How do you hold on to a surface where exposed aromatic rings sit among acids, amides and loop backbone? A binder has to cover the greasy parts without leaving polar groups buried and unpartnered. That is the problem posed by this site on the chi subunit of DNA polymerase III, from Gammaproteobacteria. All structures and outcomes here are computed predictions, not laboratory measurements.

Target sequence: MTRIDFYLLSSKHANASERTACRLAEKAYNLRHAIYIHTGSQQRTAQMDNLLWTFRDGSFIPHQMHGQDESHNSPVIIGHQTSPDEELTTHHQLLINLDQTVPSFFSRFERVAEIVSADEQQRQAARERFRFYRERGYELETHELAG

Starting binder, a helical miniprotein of 73 residues: NEEINRLKNEMYKLSMEYHKIQRKKPSKEKIEKLIEDLEELKEKFKKVGGADAALHVEVIKKMIEILKELLEQ

Folding the sequences together gives this model.
């Protein structure tokens, strides 16, 4: 059954959520996990694609955006799709959610990392996501990260 | 642009090779070949131009710098 981890950020730095997603993806990549990073839009997907190259010198995590050639062979896929497709069948270990809603296909993953910025509006949206999981009986943990 | 997307796919492939080198103690020849391929990819990004390409040029420069340090060990 899918396990849900909420990461509550105290930093108000711009892009704190995106950089946290990069660090989580790097840790999971080093454990040989296949990762899907879910954004909310094409623009945010493109921003994450570039940020994964630059967030930490020497990281250079191999990654592709959803729908690129051979993307389902990539250890990290970034996307903003609204429905499941065949490309995600190999990326079932970790979903990193940067969107404000829960993607419909979240339960295909062994683990979901929900990232919550210090922004109050995003924290309110995260309370709705937490309620969604709790009402459905998923195992939930909350982690506070210093900025 | 389809050209930038094609080059990004090559970038992904070379980053896979980069990580293979970091995990194993490879021959100097394999490190030198990767540097050569990265130099070629960098020139292709420069030719396309634009902010997205410039970002990738700078990333490739850093990858090459680290690989050259490995050659000196």
């Amino acid at each position: 059954m899918t396990r849900i981890d909420f990461y509550l950020l105290s930093s108000k730095h711009a892009n704190a959520s995106e950089r946290t997603a990069c660090r989580l993806a790097e840790k999971a990549y080093n454990l040989r996990h296949a990762i899907y990073i879910h954004t909310g839009s094409q623009q945010r997907t493109a921003q994450m694609d570039n940020l994964l190259w630059t967030f930490r010198d020497g990281s250079f995590i191999p990654h592709q955006m959803h729908g690129q050639d051979e993307s389902h062979n990539s250890p990290v896929i970034i996307g903003h799709q609204t429905s499941p497709d065949e490309e995600l069948t190999t990326h079932h270990q970790l979903l990193i959610n940067l969107d404000q809603t829960v993607p419909s296909f979240f339960s295909r993953f062994e683990r979901v990392a929900e990232i919550v910025s210090a922004d109050e509006q995003q924290r309110q949206a995260a309370r709705e996501r937490f309620r969604f999981y709790r009402e459905r009986g998923y195992e939930l943990e909350t982690h506070e990260l210093a900025g | 642009n389809e050209e930038i997307n094609r080059l990004k796919n090559e970038m992904y492939k070379l980053s896979m090779e980069y990580h293979k080198i970091q995990r194993k103690k490879p021959s100097k020849e394999k490190i030198e070949k990767l540097i050569e391929d990265l130099e070629e990819l960098k020139e292709k990004f420069k030719k396309v131009g634009g902010a997205d390409a410039a970002l990738h040029v700078e990333v490739i420069k850093k990858m090459i710098e680290i690989l050259k340090e490995l050659l000196e060990q």

The binder faces chi with its first and third helices. Each step changes the parent, meaning the best design so far. Target residues are marked as chi's; all others belong to the binder.

## Step 1: E2K, Y12M and K62R

On helix 1, Glu2 has no lasting contact, while Tyr12 lies against chi's Pro62, His63, Gln64 and Ser74. On helix 3, Lys62 pairs with chi's Asp57. Do these changes leave binding increased, decreased or unchanged?

Prediction: Increased, and this design becomes the parent.

Met12 keeps the tyrosine's partners except chi's Gln64. Arg62 retains the salt bridge and also reaches chi's Phe60. A flexible methionine may suit the loop, and arginine may serve both acid and ring, but neither is tested alone.

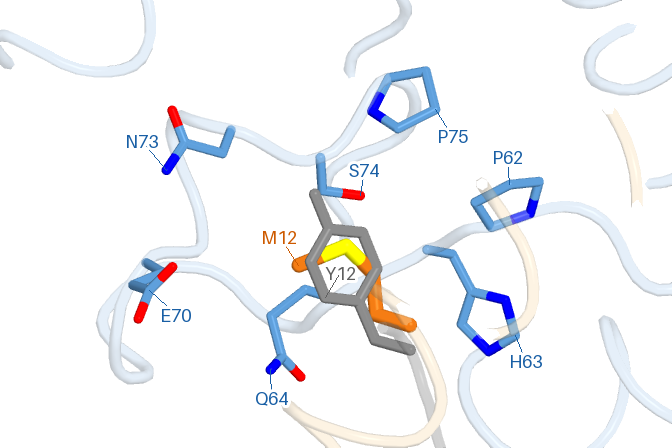
Y12M beside chi's Pro62, His63, Gln64 and Ser74, with the old side chain gray, the new one orange and target residues blue. Here and below, any dashes link polar atoms that lie close in one sampled model; the text counts only contacts that most of the models share.

## Step 2: M11Y, M12H and M16F

Met11 touches chi's Trp53, Met12 its Pro62, His63 and Ser74, and Met16 its Pro62 and Pro75. Could three rings here cost the binder some grip?

Prediction: Yes, the grip loosens greatly.

The binder shifts position. Tyr11 hydrogen-bonds to the backbone of chi's Phe60, His12 meets both prolines, and Phe16 moves to chi's Tyr29 and Arg32. Salt bridges to chi's Asp49 and Glu70 disappear. Rigid rings probably cannot all fit where the methionines did.

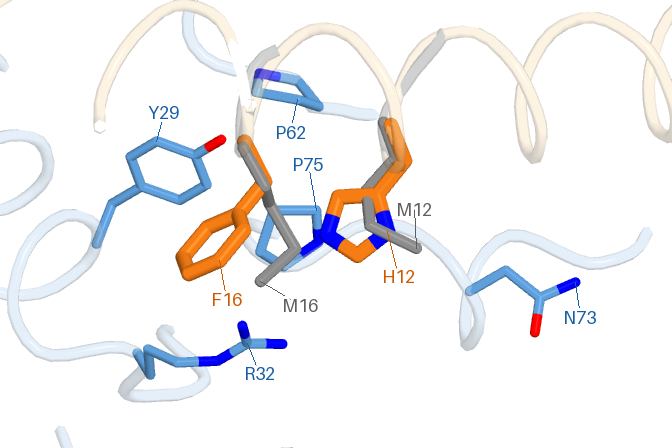
M12H and M16F near chi's Tyr29, Arg32, Pro62 and Pro75, with the old binder overlaid on the new pose.

## Step 3: R23Q, V59T and M63I

Arg23 hydrogen-bonds to chi's Tyr29 but lies against its similarly charged Arg32. On helix 3, Val59 touches chi's Trp53 and Phe60, and Met63 the latter. Does this variant improve binding?

Prediction: No; binding is about the same, and the parent stays.

Gln23 hydrogen-bonds to chi's Arg32, Thr59 keeps both rings, and Ile63 meets chi's Gly58 and Phe60. Losses elsewhere, including Arg62's contact with that phenylalanine, may offset any gain.

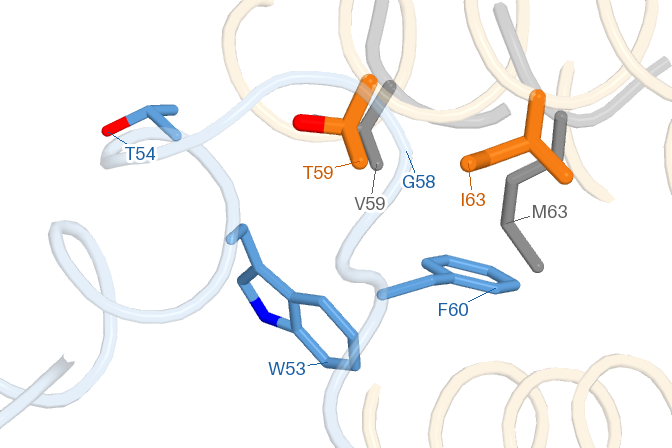
V59T and M63I beside chi's Trp53, Gly58 and Phe60.

## Step 4: Q22M

Gln22, on helix 1, has no regular partner on chi. With methionine here, is binding increased, decreased or unchanged?

Prediction: Increased, so Q22M is carried forward.

Met22 has no regular partner either, so contacts do not explain the gain. Methionine's liking for helices is one possibility.

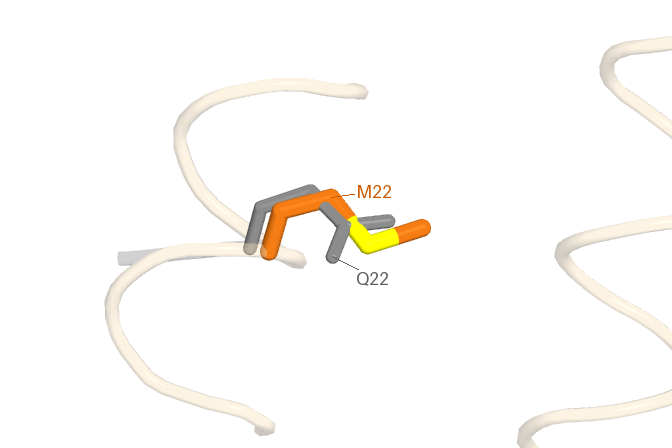
Q22M, with no target residue near enough to draw.

## Step 5: H19L

His19, on helix 1, rests on chi's Tyr29 and Pro62 and hydrogen-bonds to the backbone of its Ser59 and Phe60. Could leucine weaken the grip?

Prediction: No, the grip stays much as before. The parent keeps His19.

Leu19 gives up those bonds and nestles against chi's Tyr29, Ile61 and Pro62. Nonpolar contact may compensate, as may new hydrogen bonds from Asn9.

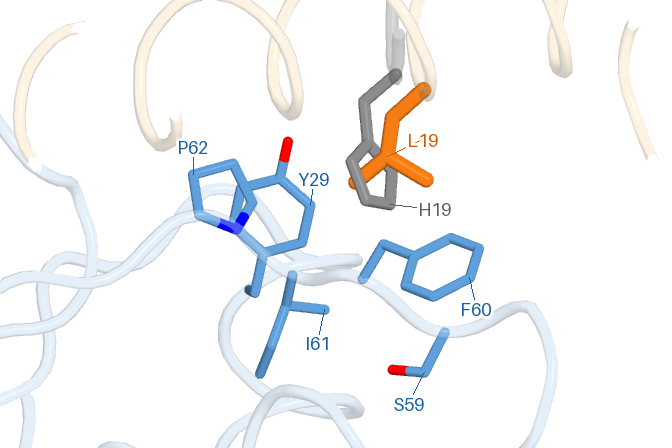
H19L beside chi's Tyr29 and its loop from Ser59 to Pro62.

## Step 6: I66W

Ile66, on helix 3, touches chi's Phe60. Does a much larger tryptophan improve binding?

Prediction: No; binding is neither better nor worse, and Ile66 stays.

Trp66 spreads over chi's Asp57, Gly58 and Phe60 and hydrogen-bonds to the aspartate. There seems to be room here, but little reward for filling it.

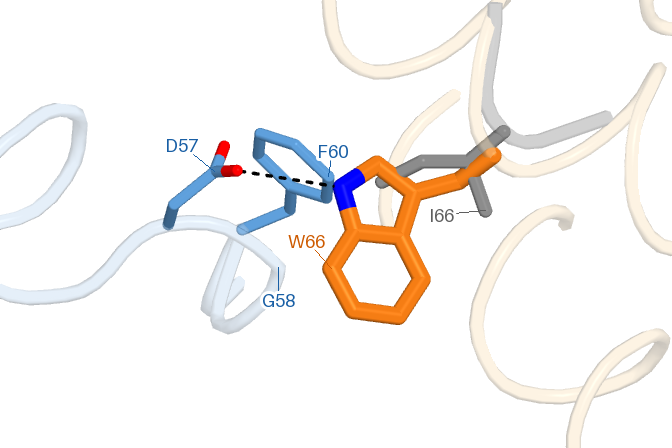
I66W beside chi's Asp57, Gly58 and Phe60.

## Step 7: N9R, R23K and V59A

Asn9, on helix 1, grazes chi's Gln64, Asp69 and Glu70. Arg23 is near chi's Arg32, and Val59 contacts chi's Trp53 and Phe60. Does binding increase, decrease or hold steady?

Prediction: It decreases.

Arg9 lies against the two acids, and Lys23 still faces a positive charge. Ala59 scarcely reaches either ring, a plausible cause of the loss, though the three changes cannot be separated.

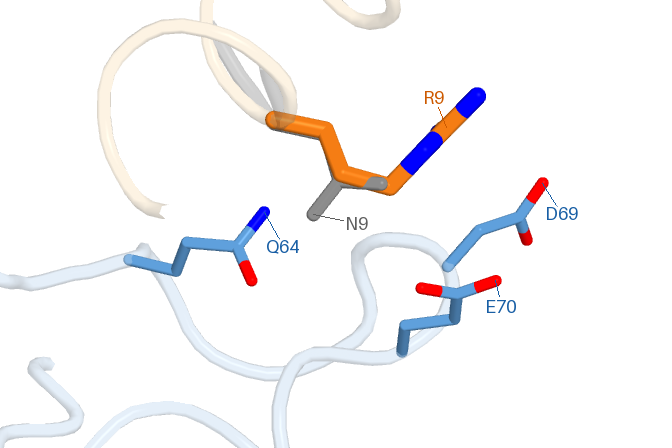
N9R beside chi's Gln64, Asp69 and Glu70.

## Step 8: S15N, M16E and R23A

Along helix 1, Ser15 sits against chi's Trp53 and Pro62, Met16 covers chi's Pro62 and Pro75, and Arg23 neighbors chi's Arg32. Could these changes cost some grip?

Prediction: Yes, the grip loosens.

Asn15 keeps the tryptophan but trades the proline for a hydrogen bond to the backbone of chi's Phe60. Glu16 and Ala23 make no lasting contact. Uncovering the prolines may outweigh any relief from charge repulsion.

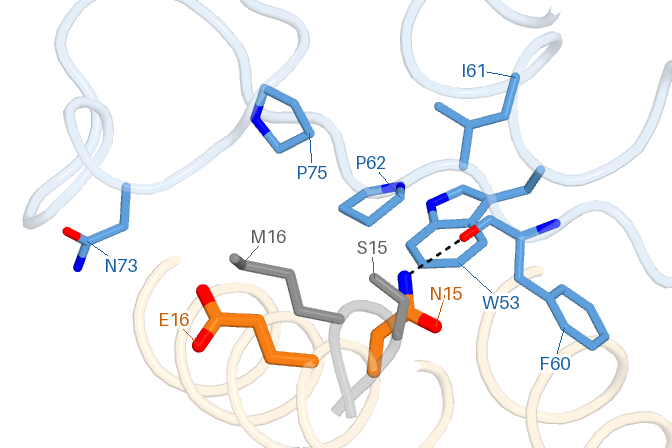
S15N and M16E near chi's Trp53, Phe60, Pro62 and Pro75.

## Step 9: N5Q, D52W and M63F

Asn5, on helix 1, hydrogen-bonds to chi's Gln68. On helix 3, Asp52 brushes chi's Asn50, and Met63 touches chi's Phe60. Does this variant bind better?

Prediction: No, it is a regression.

Gln5 keeps its bond, and Trp52 still hardly reaches the target. Phe63 adds contact with chi's Trp53 while Leu55 loses it, so extra bulk may disturb the existing packing.

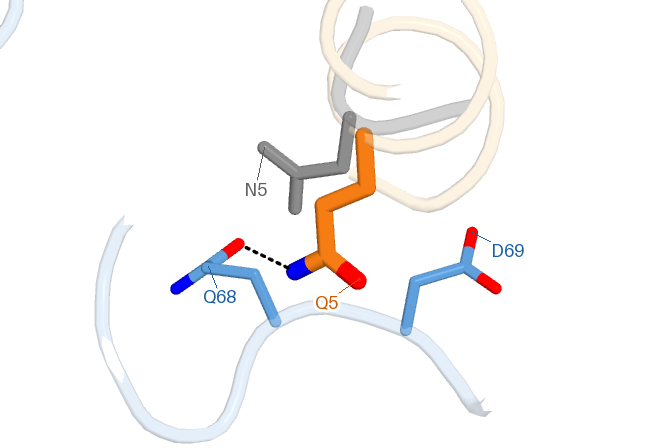
N5Q beside chi's Gln68 and Asp69.

## Step 10: S15A, K28P and H56R

Ser15 contacts chi's Trp53 and Pro62, and His56, on helix 3, leans on the same tryptophan. Lys28, on helix 2, has no target partner. Is binding increased, decreased or unchanged?

Prediction: Increased, and all three changes enter the parent.

Ala15 keeps serine's contacts, and Pro28 makes none. Arg56 stays on the tryptophan, adding a salt bridge to chi's Asp49 and a hydrogen bond to its Asn50. Those links may help, as may removing a hydroxyl from nonpolar surroundings.

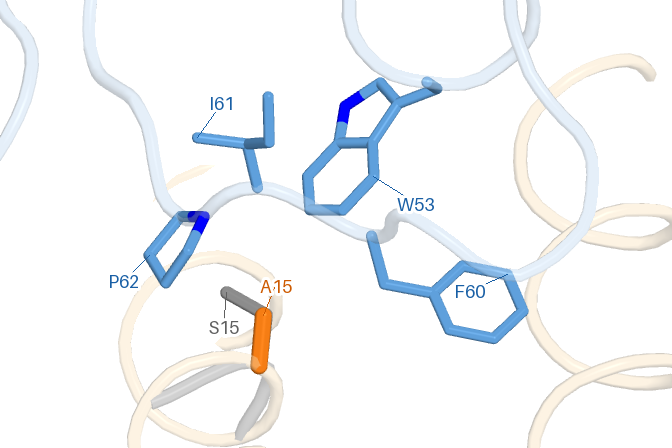
S15A beside chi's Trp53, Phe60, Ile61 and Pro62.

## Step 11: K8R, N9A and R62A

Lys8, on helix 1, pairs with chi's Asp49. Asn9 now hydrogen-bonds to chi's Gln64 and touches its Glu70, while Arg62 spans chi's Asp57 and Phe60. Could the grip suffer?

Prediction: Yes, it loosens.

Arg8 pairs with both Asp49 and Asp69 of chi, but Ala9 loses its partners and Ala62 keeps only the ring. The lost polar links probably outweigh the new one.

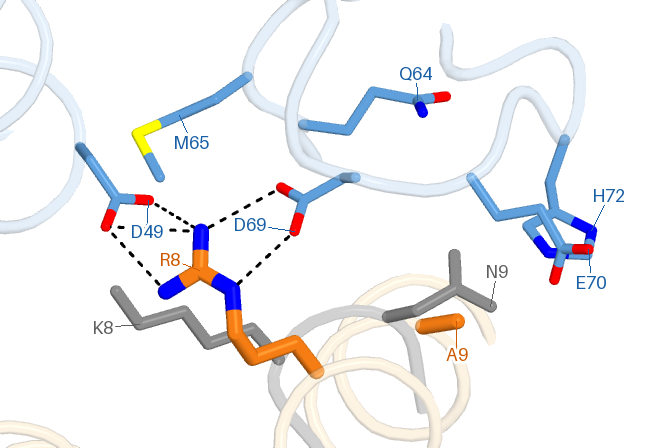
K8R and N9A near chi's Asp49, Gln64, Asp69 and Glu70.

## Step 12: N9H

Asn9, which contacts chi's Gln64 and Glu70, now changes alone. Does histidine improve binding?

Prediction: No; binding is about level, and Asn9 remains.

His9 keeps the hydrogen bond to chi's Gln64 and rests against both partners, apparently doing much the same job.

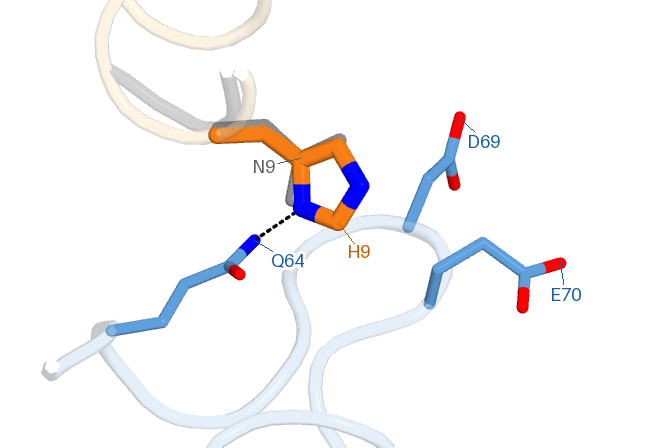
N9H beside chi's Gln64, Asp69 and Glu70.

## Step 13: K13L

Lys13, on helix 1, forms a salt bridge with chi's Glu70. With leucine, is binding increased, decreased or unchanged?

Prediction: Essentially unchanged, so Lys13 stays.

Leu13 loses touch with the target. The bridge may be worth little, as is common for ion pairs exposed to water.

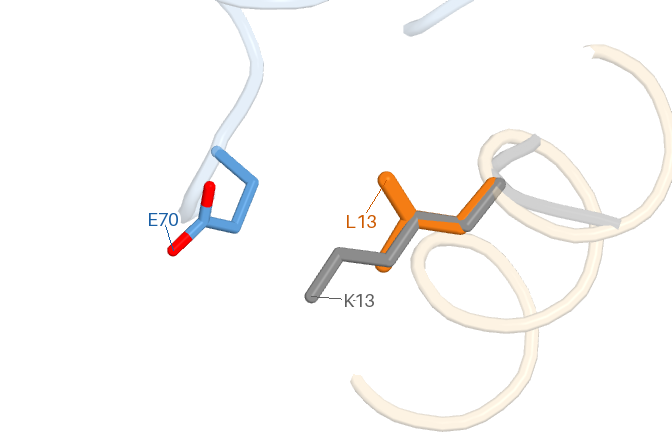
K13L near chi's Glu70.

## Step 14: A15V, L55V and R56W

All three residues touch chi's Trp53. Ala15 also meets chi's Pro62, Leu55 its Asn50 and Thr54, and Arg56 its Asp49 and Asn50. Could these changes cost some grip?

Prediction: Yes, the grip loosens sharply.

Val15 adds contact with chi's Phe60, Val55 falls out of reach, and Trp56 keeps only chi's tryptophan. Lys8 loses its salt bridge, and Met11 its contact with that tryptophan. Val15 may wedge the proteins apart while the other changes remove support.

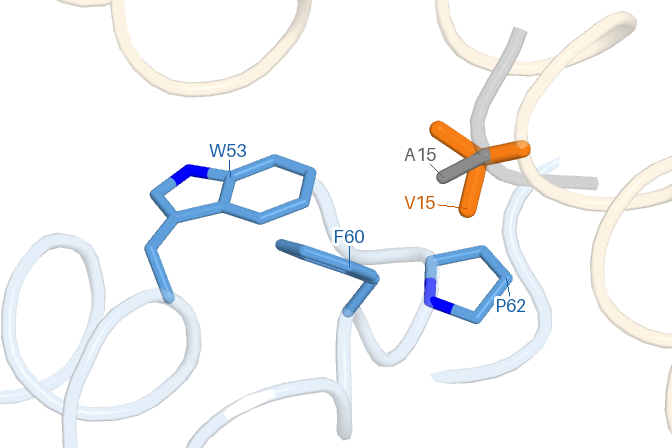
A15V beside chi's Trp53, Phe60 and Pro62.

## Step 15: K8Y, R23H and I66L

Lys8 pairs with chi's Asp49, Arg23 sits near chi's Arg32, and Ile66 touches chi's Phe60. Is this variant an improvement?

Prediction: No; binding is about equal, and the parent stands.

Tyr8 rests on chi's Met65, His23 has no lasting partner, and Leu66 keeps the ring. Losing the salt bridge may be balanced by less repulsion and new hydrogen bonds from Asn5 and Asn9.

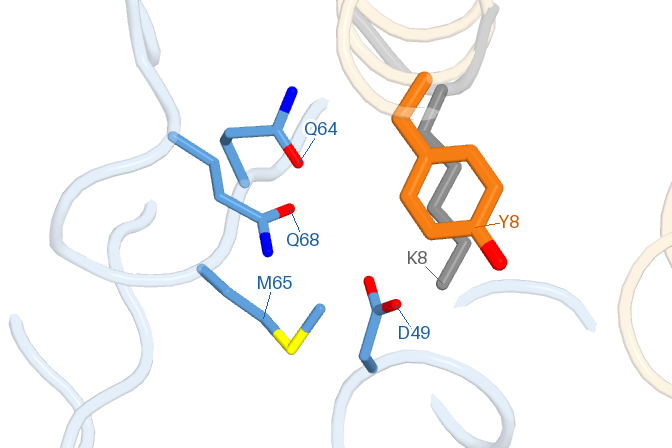
K8Y near chi's Asp49, Gln64, Met65 and Gln68.

## Step 16: M12Y, H19F and R56M

Met12 touches chi's Pro62, His63 and Ser74. His19 contacts chi's Tyr29, Pro62 and loop backbone, and Arg56 engages chi's Asp49, Asn50 and Trp53. Does binding increase, decrease or hold steady?

Prediction: It decreases.

Tyr12 regains chi's Gln64. Phe19 lies broadly along the loop but cannot hydrogen-bond to it, and Met56 keeps only the tryptophan. Since Leu19 shed the same bonds harmlessly, losing Arg56's polar links is a likelier cause, though either new ring could contribute.

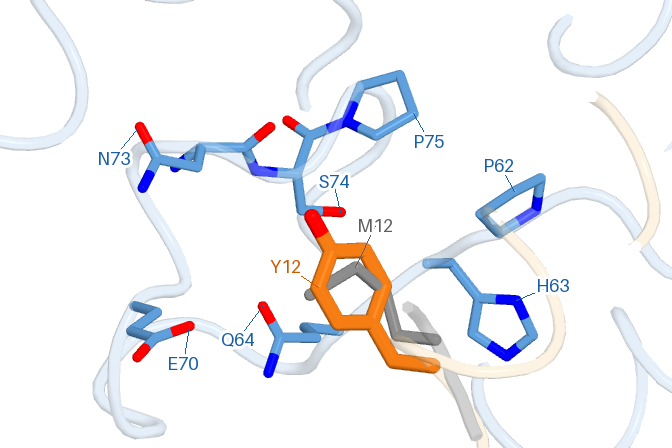
M12Y beside chi's Pro62, His63, Gln64 and Ser74.

## What chi wants from a binder

The best design comes from step 10 and is predicted to bind far better than the start, with a confidently modelled interface. It carries E2K, Y12M, S15A, Q22M, K28P, H56R and K62R.

Final sequence: NKEINRLKNEMMKLAMEYHKIMRKKPSPEKIEKLIEDLEELKEKFKKVGGADAALRVEVIKRMIEILKELLEQ

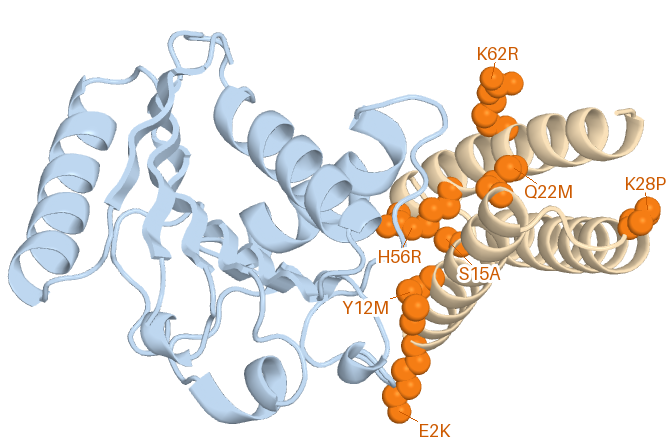
The final complex, with chi pale blue, the binder pale orange and side chains that differ from the start as orange spheres.

The predictions favor a close, largely nonpolar fit over chi's Trp53, Phe60 and Pro62. That means flexible methionines at binder positions 11, 12 and 16, a tiny alanine at 15, and enough reach at 55 and 59, with Tyr18, His19, Met63 and Ile66 completing the cover. At the rim, they favor arginines at 56 and 62, each touching a ring while pairing with an acid, chi's Asp49 and Asp57 respectively. Met22 is also favored, for no visible reason.

There is some freedom: His9, Leu13, Leu19 and Trp66 each leave predicted binding about level. Designs fare worse when they put rings at 11, 12 and 16 together, enlarge 15, shorten 55 or 59, or remove the rim arginines. Those warnings come from combined changes and remain inferences, but together they suggest protecting the fit around chi's rings before seeking extra contacts.